Nanobody mutations against a nuclear transport factor 2 family protein

Target, from a Gammaproteobacteria bacterium: MSRTSDIAEVRSIIEKYIQGSGTGDAELLRSIFHKDAVMMGAMGDDSMEGTPEPFFKMVDDAPPLLDSGADYLAEIVDIQVFGKAAIATLSEEGFFGMGFVDSFHLLNTDGEWKITSKVFNRD

Starting nanobody: QVQLQESGGGLVQAGGSLRLSCAASGNISKSDMMGWYRQAPGKEREFVAGIADDITDYADSVKGRFTISRDNAKNTVYLQMNSLKPEDTAVYYCAALQFTTLKLYWGQGTQVTVSS

Predicted starting complex, target first:
Amino acid sequence: MSRTSDIAEVRSIIEKYIQGSGTGDAELLRSIFHKDAVMMGAMGDDSMEGTPEPFFKMVDDAPPLLDSGADYLAEIVDIQVFGKAAIATLSEEGFFGMGFVDSFHLLNTDGEWKITSKVFNRD
Amino acid sequence: QVQLQESGGGLVQAGGSLRLSCAASGNISKSDMMGWYRQAPGKEREFVAGIADDITDYADSVKGRFTISRDNAKNTVYLQMNSLKPEDTAVYYCAALQFTTLKLYWGQGTQVTVSS
């Protein structure tokens, strides 16, 4: 695979993250995260530490962001590919009324890219 | 375990004002999101306003008319609703997102009715 093709594939994974978050599609979100993924982040003086499973459940239980009046918007800030590994940065607004910057690590196993970690901070 | 108790709903004439309160019990910090959603008859529940720390956000339909605030000492959020319109008629639900667990909590709801 060329580097250009790998960047496009990683971009597609992050676009699915945006779609799943915005439309409340927890099944789509589960499909793009590695089974052993971790998810950690900061919101003021508090932190979330663990796996993405609580995030999937929260997305499934909440009204969809795109239809809720929250004006959810997201922008991929950066994608870098290093062979079978990648990093990506996403800026989100209107996620339950809040803004976040997300850092992702991704791994390609058996020709498939998956998110292995998300580390985020609330603006 | 978090419990949310709304109050302040009622009947008001168009152009009037109401103030909703939502008291949280349990482990909710100022960094957790608290906010208000509403559901009119036959419609989906929709976002109205949210607050986390000092950061606030509002649905476009209420900007400039509604103000969310929080008293951290009382662990209570308020929704000041001014210039009310008949389309603001709904059941208003308090919500809290506990950040450390990503658990979303809902109150029982309070009815707001705006008459012409």
């Amino acid at each position: 695979m060329s580097r250009t093709s790998d960047i496009a594939e990683v971009r597609s994974i992050i676009e699915k993250y945006i779609q799943g978050s915005g439309t409340g599609d927890a099944e789509l979100l589960r499909s793009i995260f590695h089974k052993d993924a971790v998810m950690m982040g900061a919101m003021g003086d508090d932190s979330m530490e663990g796996t993405p499973e609580p995030f999937f459940k929260m997305v499934d239980d909440a009204p969809p962001l795109l239809d809720s009046g929250a004006d959810y918007l997201a922008e991929i800030v950066d994608i870098q590919v290093f062979g079978k590994a990648a990093i990506a940065t996403l800026s989100e607004e209107g996620f339950f009324g809040m803004g976040f910057v997300d850092s992702f690590h991704l791994l390609n196993t058996d020709g498939e890219w998956k998110i292995t970690s998300k580390v985020f901070n609330r603006d | 375990q978090v419990q949310l108790q709304e109050s302040g709903g009622g009947l008001v004439q168009a152009g009037g004002s109401l103030r909703l309160s939502c008291a949280a019990s349990g482990n909710i910090s100022k960094s957790d999101m608290m906010g208000w959603y509403r559901q009119a008859p036959g419609k989906e529940r929709e976002f109205v306003a949210g607050i986390a720390d000092d950061i606030t956000d509002y649905a476009d339909s209420v900007k400039g008319r509604f103000t969310i605030s929080r008293d951290n000492a009382k662990n209570t959020v308020y929704l000041q609703m001014n210039s009310l319109k008949p389309e603001d008629t709904a059941v208003y639900y308090c919500a809290a997102l506990q950040f450390t667990t990503l658990k979303l909590y809902w109150g029982q709801g309070t009815q707001v009715t705006v008459s012409s």

The site on the target combined a hydrophobic surface (Met43, Met48, Phe55, Met58, Phe95, Phe96, Met98, Phe100) with the acidic pair Asp45 and Asp46 and the basic Arg122. The nanobody's CDR loops lay over this region, while its framework met the target loop running from Pro63 to Asp71.

All structures and outcomes described here came from computation, and none from experiment. Residues are numbered sequentially along each chain, not by an antibody scheme. Each step mutated the incumbent, the best binder up to that point, and was compared with it.

1. Serine 31 in CDR1 and leucine 97 in CDR3 were both mutated to methionine. Ser31 had rested against target Met43, its backbone hydrogen-bonded to target Arg122; Leu97 had grazed target Met58 and Met98. The pair was predicted to weaken binding greatly and was dropped. Met97 reached target Met58, but Met31 found no stable partner, so the lost CDR1 contacts may have been the cost.

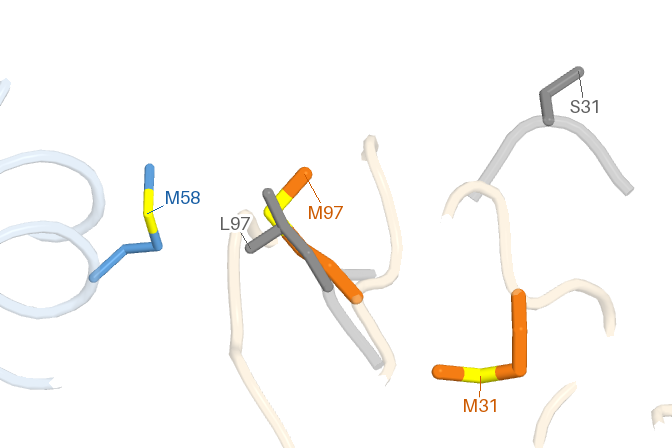
Serine 31 and leucine 97 to methionine near target Met58, with the old binder laid onto the new pose, old side chains in gray, new ones in orange and target residues in blue. In every panel, a dashed line is a polar contact in that particular model; the description keeps to bonds found in a majority of the models.

2. Serine 31 went to asparagine and leucine 104 to isoleucine. Ser31 had contacted target Met43 and Arg122, and Leu104 in CDR3 had touched target Ala62. Predicted binding stayed about level, and the incumbent remained. Asn31 hydrogen-bonded to target Asp46, Arg122 and the Met43 backbone, while Ile104 added target Met58. A short polar residue appeared acceptable at 31.

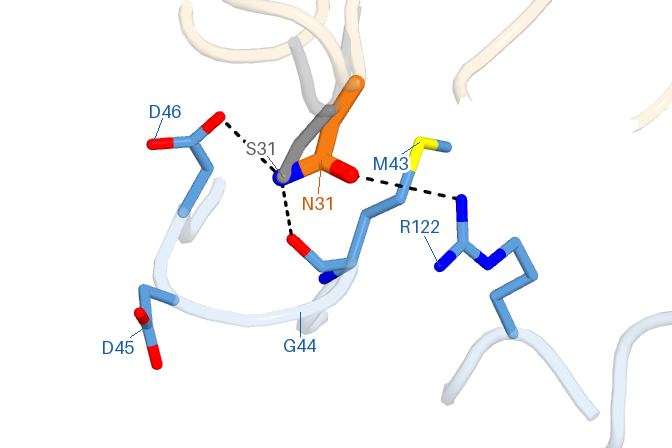
Serine 31 to asparagine beside target Met43, Asp46 and Arg122.

3. Methionine 33 in CDR1, which lay against target Met98, went to leucine, and leucine 97, loosely near target Met58 and Met98, went to tyrosine. These mutations were predicted to weaken binding severely and were discarded. The binder could not be placed reliably, leaving no contacts to explain the loss.

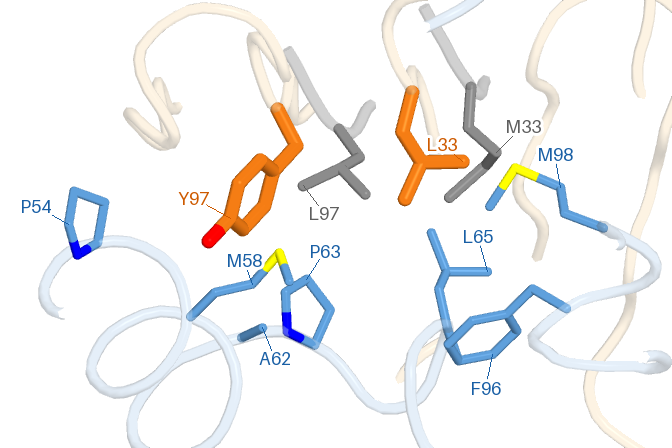
Leucine 97 to tyrosine and methionine 33 to leucine, with target Met58, Phe96 and Met98.

4. In CDR2, alanine 52 was mutated to glutamate and isoleucine 55 to leucine. Ala52 had touched target Met98, and Ile55 had brushed target Asp123. The prediction hardly moved, so neither was kept. Both new residues met target Arg122, and Glu52 formed a salt bridge to it as binder Asp53 lost its own. One ion pair probably just replaced another.

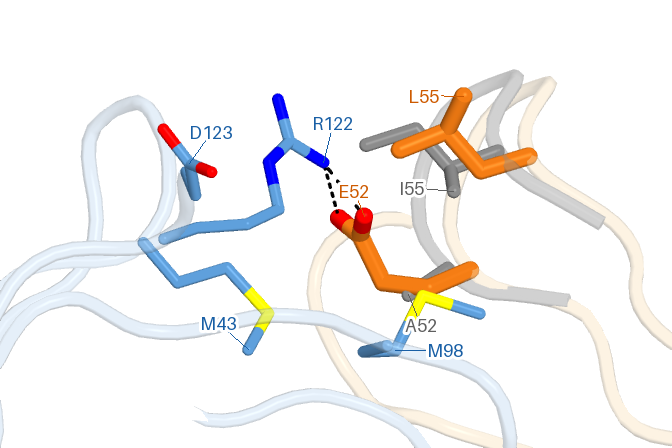
Alanine 52 to glutamate and isoleucine 55 to leucine near target Met98, Arg122 and Asp123.

5. Isoleucine 55 went to valine and threonine 100, in CDR3, to isoleucine. Both had made only glancing contact, Ile55 with target Asp123 and Thr100 with target Asp46, Ser47 and Met48. Binding was predicted to be essentially unchanged, and the incumbent stood. Val55 had no lasting contact and Ile100 stayed peripheral, suggesting that little new surface was buried.

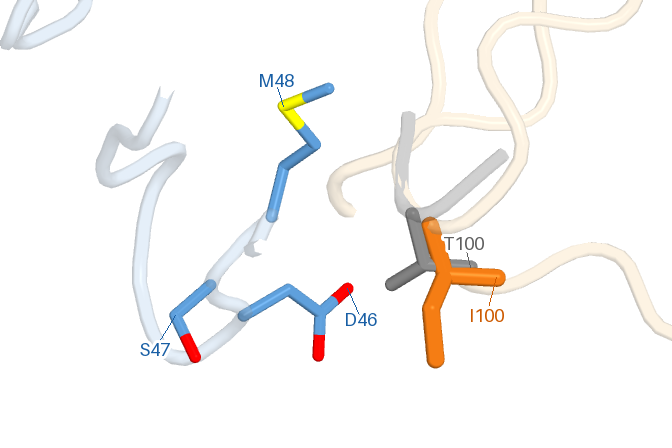
Threonine 100 to isoleucine beside target Asp46, Ser47 and Met48.

6. Aspartate 53 went to tyrosine and phenylalanine 99 to valine. Asp53 in CDR2 had formed a salt bridge with target Arg122; Phe99 in CDR3 had covered target Gly41 to Met43, Asp46 to Met48, and Phe120. The combination was predicted to weaken binding sharply and was rejected. No dependable pose emerged, and the loss could not be assigned to either mutation.

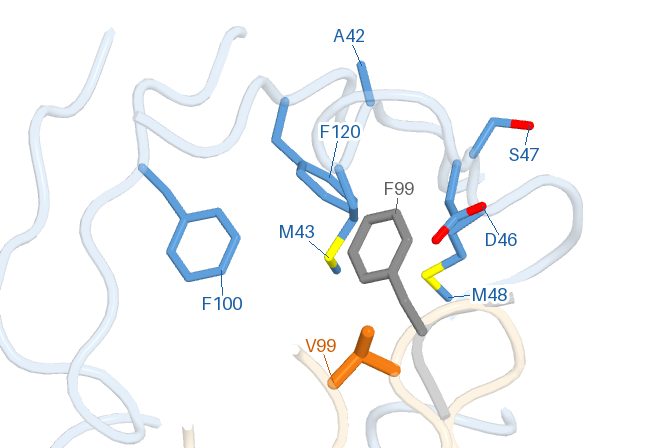
Phenylalanine 99 to valine with target Met43, Asp46, Met48 and Phe120.

7. Aspartate 53 was mutated to proline and phenylalanine 99 to tryptophan, replacing the same salt bridge to target Arg122 and the same broad contact around target Met43. This was predicted to weaken binding, and the incumbent stayed. Pro53 only skimmed target Arg122, and Trp99 lost target Gly41, Ser47 and Met48. Either the missing charge or a poorly fitting larger ring could have been responsible.

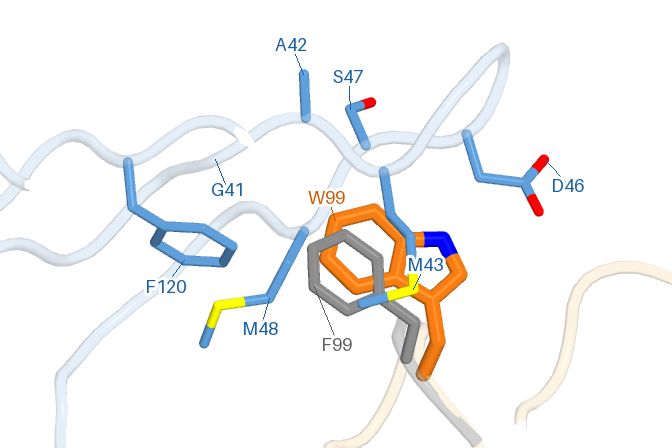
Phenylalanine 99 to tryptophan with target Ala42, Met43, Asp46 and Phe120.

8. Aspartate 32 went to glutamate and threonine 100 to valine. Asp32 in CDR1 had sat near the like charge of target Asp46, which Thr100 had grazed. Modelled binding was similar, and the pair was set aside. Glu32 escaped that repulsion and Val100 settled against target Asp46, but binder Asp57 and Trp106 lost target Gly97 and Pro63, respectively, perhaps cancelling any benefit.

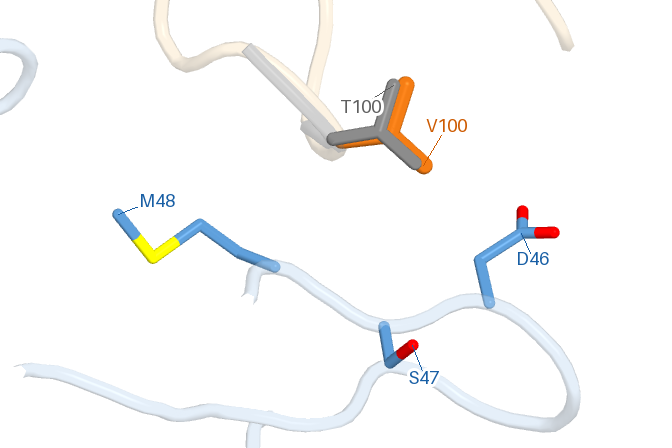
Threonine 100 to valine beside target Asp46, Ser47 and Met48.

9. Serine 31, in contact with target Met43 and Arg122, went to alanine, and leucine 97, just reaching target Met58 and Met98, went to phenylalanine. The mutations were predicted to weaken binding and were not retained. Ala31 kept only the backbone hydrogen bond. Phe97 pressed against both methionines, but binder Tyr37 lost target Pro63 and binder Phe47 lost target Ala70, possibly because the added bulk shifted the framework.

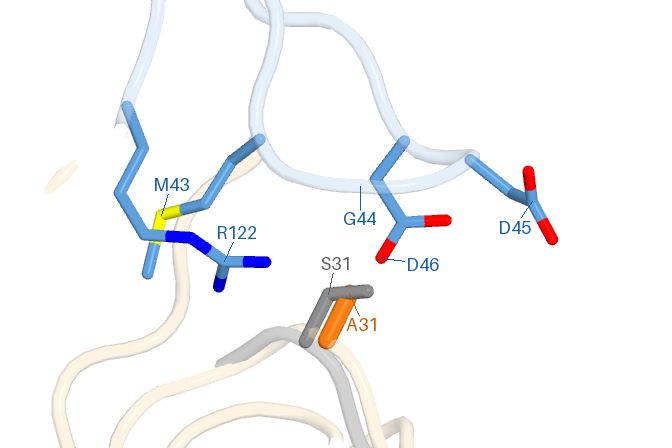
Serine 31 to alanine near target Met43, Asp46 and Arg122.

10. Methionine 33 went to glutamate and aspartate 57, in CDR2, to threonine. They had lain against target Met98 and Gly97, respectively. Binding was predicted to weaken, leaving the incumbent in place. Thr57 gained a hydrogen bond to the target Gly97 backbone, while Glu33 met target Phe96. Placing a carboxylate on a hydrophobic surface may have outweighed the new bond.

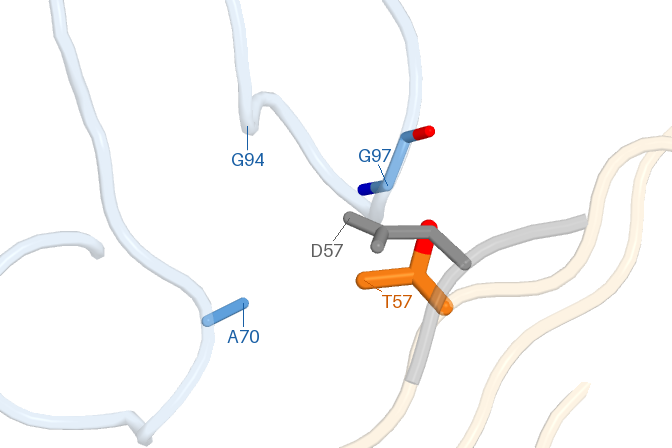
Aspartate 57 to threonine with target Ala70, Gly94 and Gly97.

11. Two CDR2 mutations followed: aspartate 57, against target Gly97, to tyrosine, and alanine 59, at the fringe of target Gly69, to threonine. No appreciable change in binding was predicted, and neither was adopted. Tyr57 added target Met98 and Thr59 stayed marginal, so the extra aromatic contact apparently offered little.

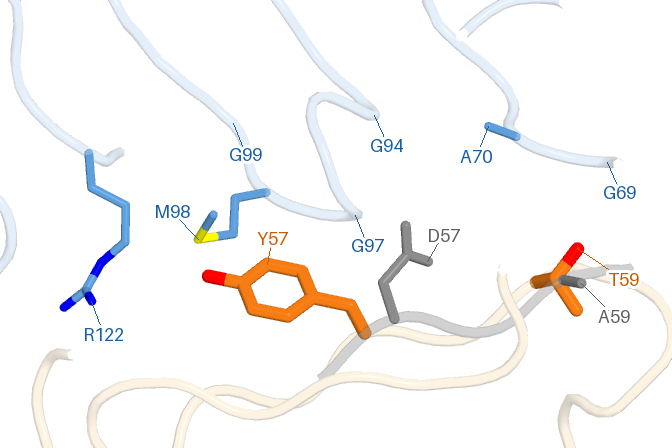
Aspartate 57 to tyrosine and alanine 59 to threonine near target Gly69, Gly97 and Met98.

12. In CDR3, threonine 100 went to arginine and leucine 102 to methionine. Thr100 had skirted target Asp46 to Met48, and Leu102 had rested on target Met48, Pro54 and Phe55. The pair was predicted to strengthen binding and became part of the incumbent. Met102 kept those partners and added target Met58, whereas Arg100 made only faint contact. Methionine's longer, flexible chain was a plausible cause, though it was not tested alone.

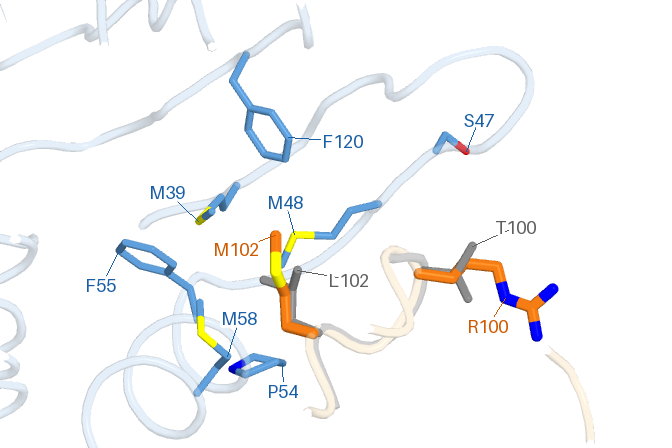
Leucine 102 to methionine and threonine 100 to arginine with target Met48, Pro54, Phe55 and Met58.

13. Serine 31 went to aspartate and phenylalanine 99 to valine. In this incumbent Ser31 had touched target Asp46 and made its backbone bond to target Arg122, while Phe99 had spread across target Met43, Met48, Phe120 and their neighbours. Binding was predicted to strengthen, and both mutations were carried forward. Asp31 took over the salt bridge to target Arg122 from binder Asp53 and hydrogen-bonded to the target Asp45 backbone, despite the like charge. Val99 covered less, but binder Met33 gained target Met43, Phe95 and Phe100, suggesting that CDR1 had seated more closely. Valine had fared very differently in step 6, so its context seemed to matter.

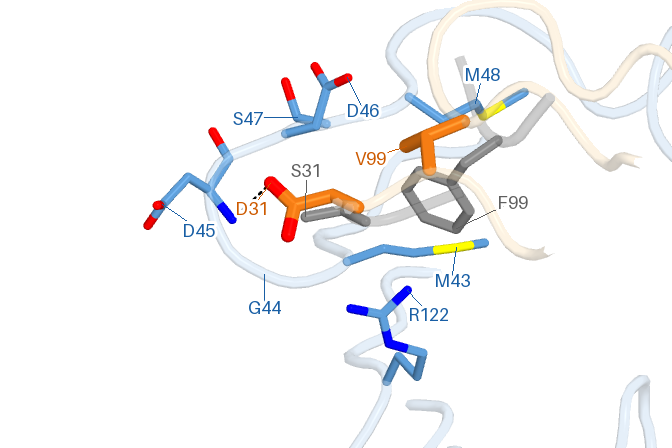
Phenylalanine 99 to valine and serine 31 to aspartate with target Met43, Asp45, Asp46 and Arg122.

14. Aspartate 31 was mutated to glutamate and alanine 52 to histidine. Asp31 had linked target Met43 through Asp46 with target Arg122, and Ala52 had touched target Met98 and Arg122. The pair was predicted to weaken binding markedly and was dropped. His52 kept the same partners, but Glu31 lost the salt bridge and sat near both target aspartates. Binder Lys30 also lost its salt bridge to target Asp45. The extra methylene probably misplaced the charge.

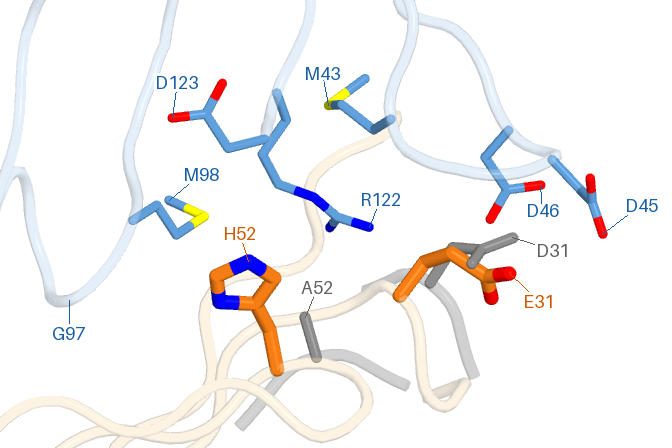
Aspartate 31 to glutamate and alanine 52 to histidine near target Asp45, Asp46, Met98 and Arg122.

15. Aspartate 57, which lay against target Gly97, went to glycine, and glutamine 98, a CDR3 residue with no persistent target contact, went to leucine. Together they were predicted to strengthen binding, giving a new incumbent. Gly57 scarcely reached target Gly97, and Leu98 found no regular partner. The contacts did not explain the gain.

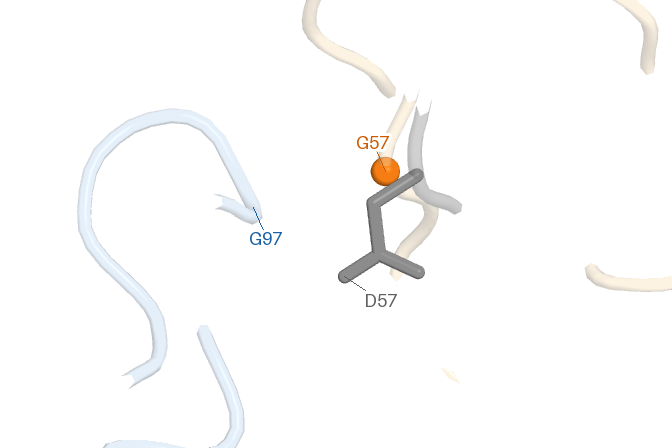
Aspartate 57 to glycine beside target Gly97.

16. Aspartate 31 went to leucine and glycine 50, in CDR2, to valine. Asp31 had bonded to target Arg122 and the backbones of target Asp45 and Asp46; Gly50 had lightly touched target Phe96 and Met98. A large weakening of binding was predicted, and the incumbent held. Val50 met target Gly97 and Met98, Leu31 made none of the polar bonds, and binder Met33 lost target Met43 and Phe95. Lost anchoring and crowding may both have contributed.

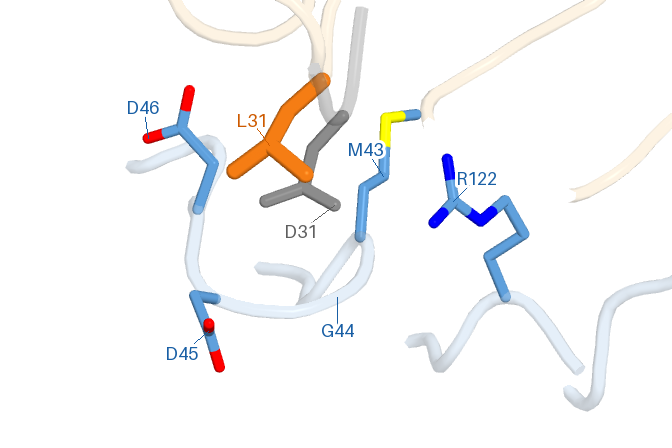
Aspartate 31 to leucine with target Asp45, Asp46 and Arg122.

17. Aspartate 32 went to lysine and methionine 33 to isoleucine. Asp32 had been close to target Asp46, and Met33 had nestled among target Met43, Phe95, Phe96, Met98 and Phe100. The mutations were predicted to weaken binding greatly and were discarded. Lys32 formed no salt bridge, Ile33 kept only target Met43 and Phe96, and binder Lys30 and Asp31 lost polar bonds. A shorter, branched residue at 33 probably could not match methionine's reach.

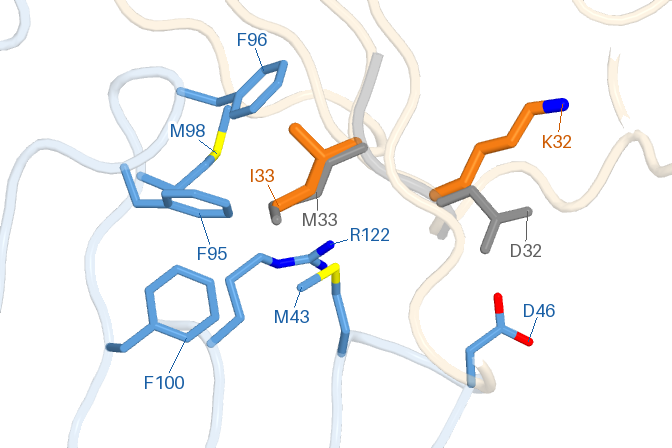
Methionine 33 to isoleucine and aspartate 32 to lysine with target Met43, Asp46, Phe95 and Phe96.

18. Methionine 34 in CDR1 went to tyrosine and glycine 50 to methionine. Both had grazed target Phe96, and Gly50 also target Met98. This was predicted to weaken binding, so neither was kept. Tyr34 made no lasting contact. Met50 leaned on target Phe96 and Met98, while binder Met33 lost target Met43, Phe95 and Phe100. As in step 16, a side chain at 50 may have held Met33 away.

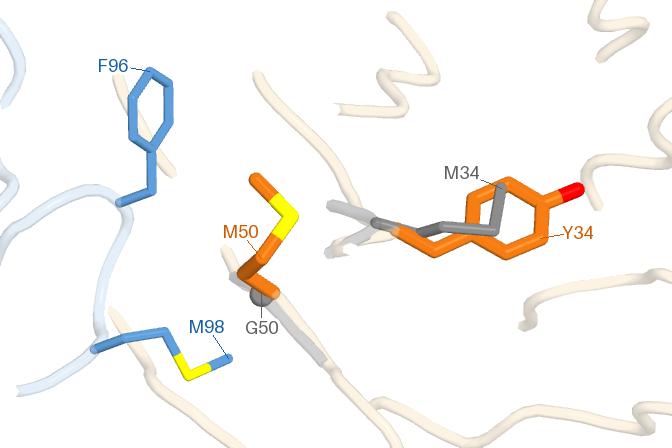
Glycine 50 to methionine and methionine 34 to tyrosine near target Phe96 and Met98.

19. Aspartate 31 went back to serine and valine 99 to phenylalanine. Asp31 had engaged target Met43 through Asp46 and Arg122, and Val99 had touched target Met43, Asp46 and Ser47. The reversal was predicted to weaken binding and was rejected. Phe99 regained its broad footprint and binder Asp53 its salt bridge, but Ser31 touched only target Asp46. As step 13 had suggested, the network around Asp31 seemed worth more than the ring's contacts.

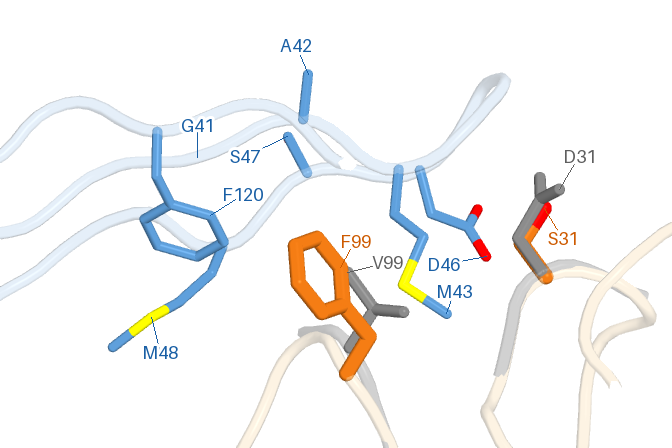
Aspartate 31 to serine and valine 99 to phenylalanine with target Met43, Asp46, Met48 and Phe120.

The best design overall was the incumbent from step 15: QVQLQESGGGLVQAGGSLRLSCAASGNISKDDMMGWYRQAPGKEREFVAGIADDITGYADSVKGRFTISRDNAKNTVYLQMNSLKPEDTAVYYCAALLVRTMKLYWGQGTQVTVSS

It carried Arg100 and Met102 from step 12, Asp31 and Val99 from step 13, and Gly57 and Leu98 from step 15. Together these were predicted to strengthen binding greatly over the starting nanobody.

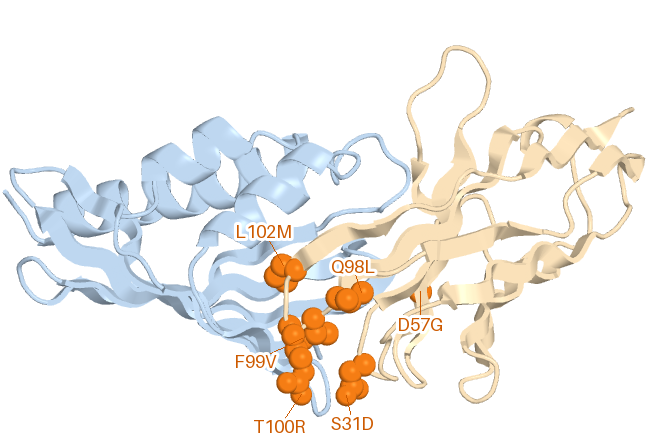
The whole final complex, with the target in pale blue, the binder in pale orange and the side chains that differ from the start as orange spheres.

Against this target, the predictions favored a binder anchored through CDR1, although mutations always came in pairs and each single-position preference is an inference. Position 31 suited a short polar side chain, best of all aspartate paired with valine at 99, where the carboxylate could reach both target Arg122 and the backbone of target Asp45 and Asp46. Binder Lys30 and Arg100 complemented those two acids in the final model. Methionine suited position 33, among target Met43, Phe95, Phe96, Met98 and Phe100, and position 102, against target Met48, Pro54 and Phe55. Binder Leu97 and Leu104 added hydrophobic contact with target Phe96, while framework Tyr37, Phe47 and Trp106 held the target loop around Pro63 and Ser68. Glycine at 57 with leucine at 98 was also favored, for no visible reason.

The predictions disfavored pairs that put a nonpolar residue or glutamate at 31, replaced Met33 or Asp53, added a side chain at 50, or exchanged Leu97 for methionine or an aromatic residue. They gave little reward to extra contacts at the margins, and favored keeping the polar bonds at 31 and the close hydrophobic fit at 33 intact.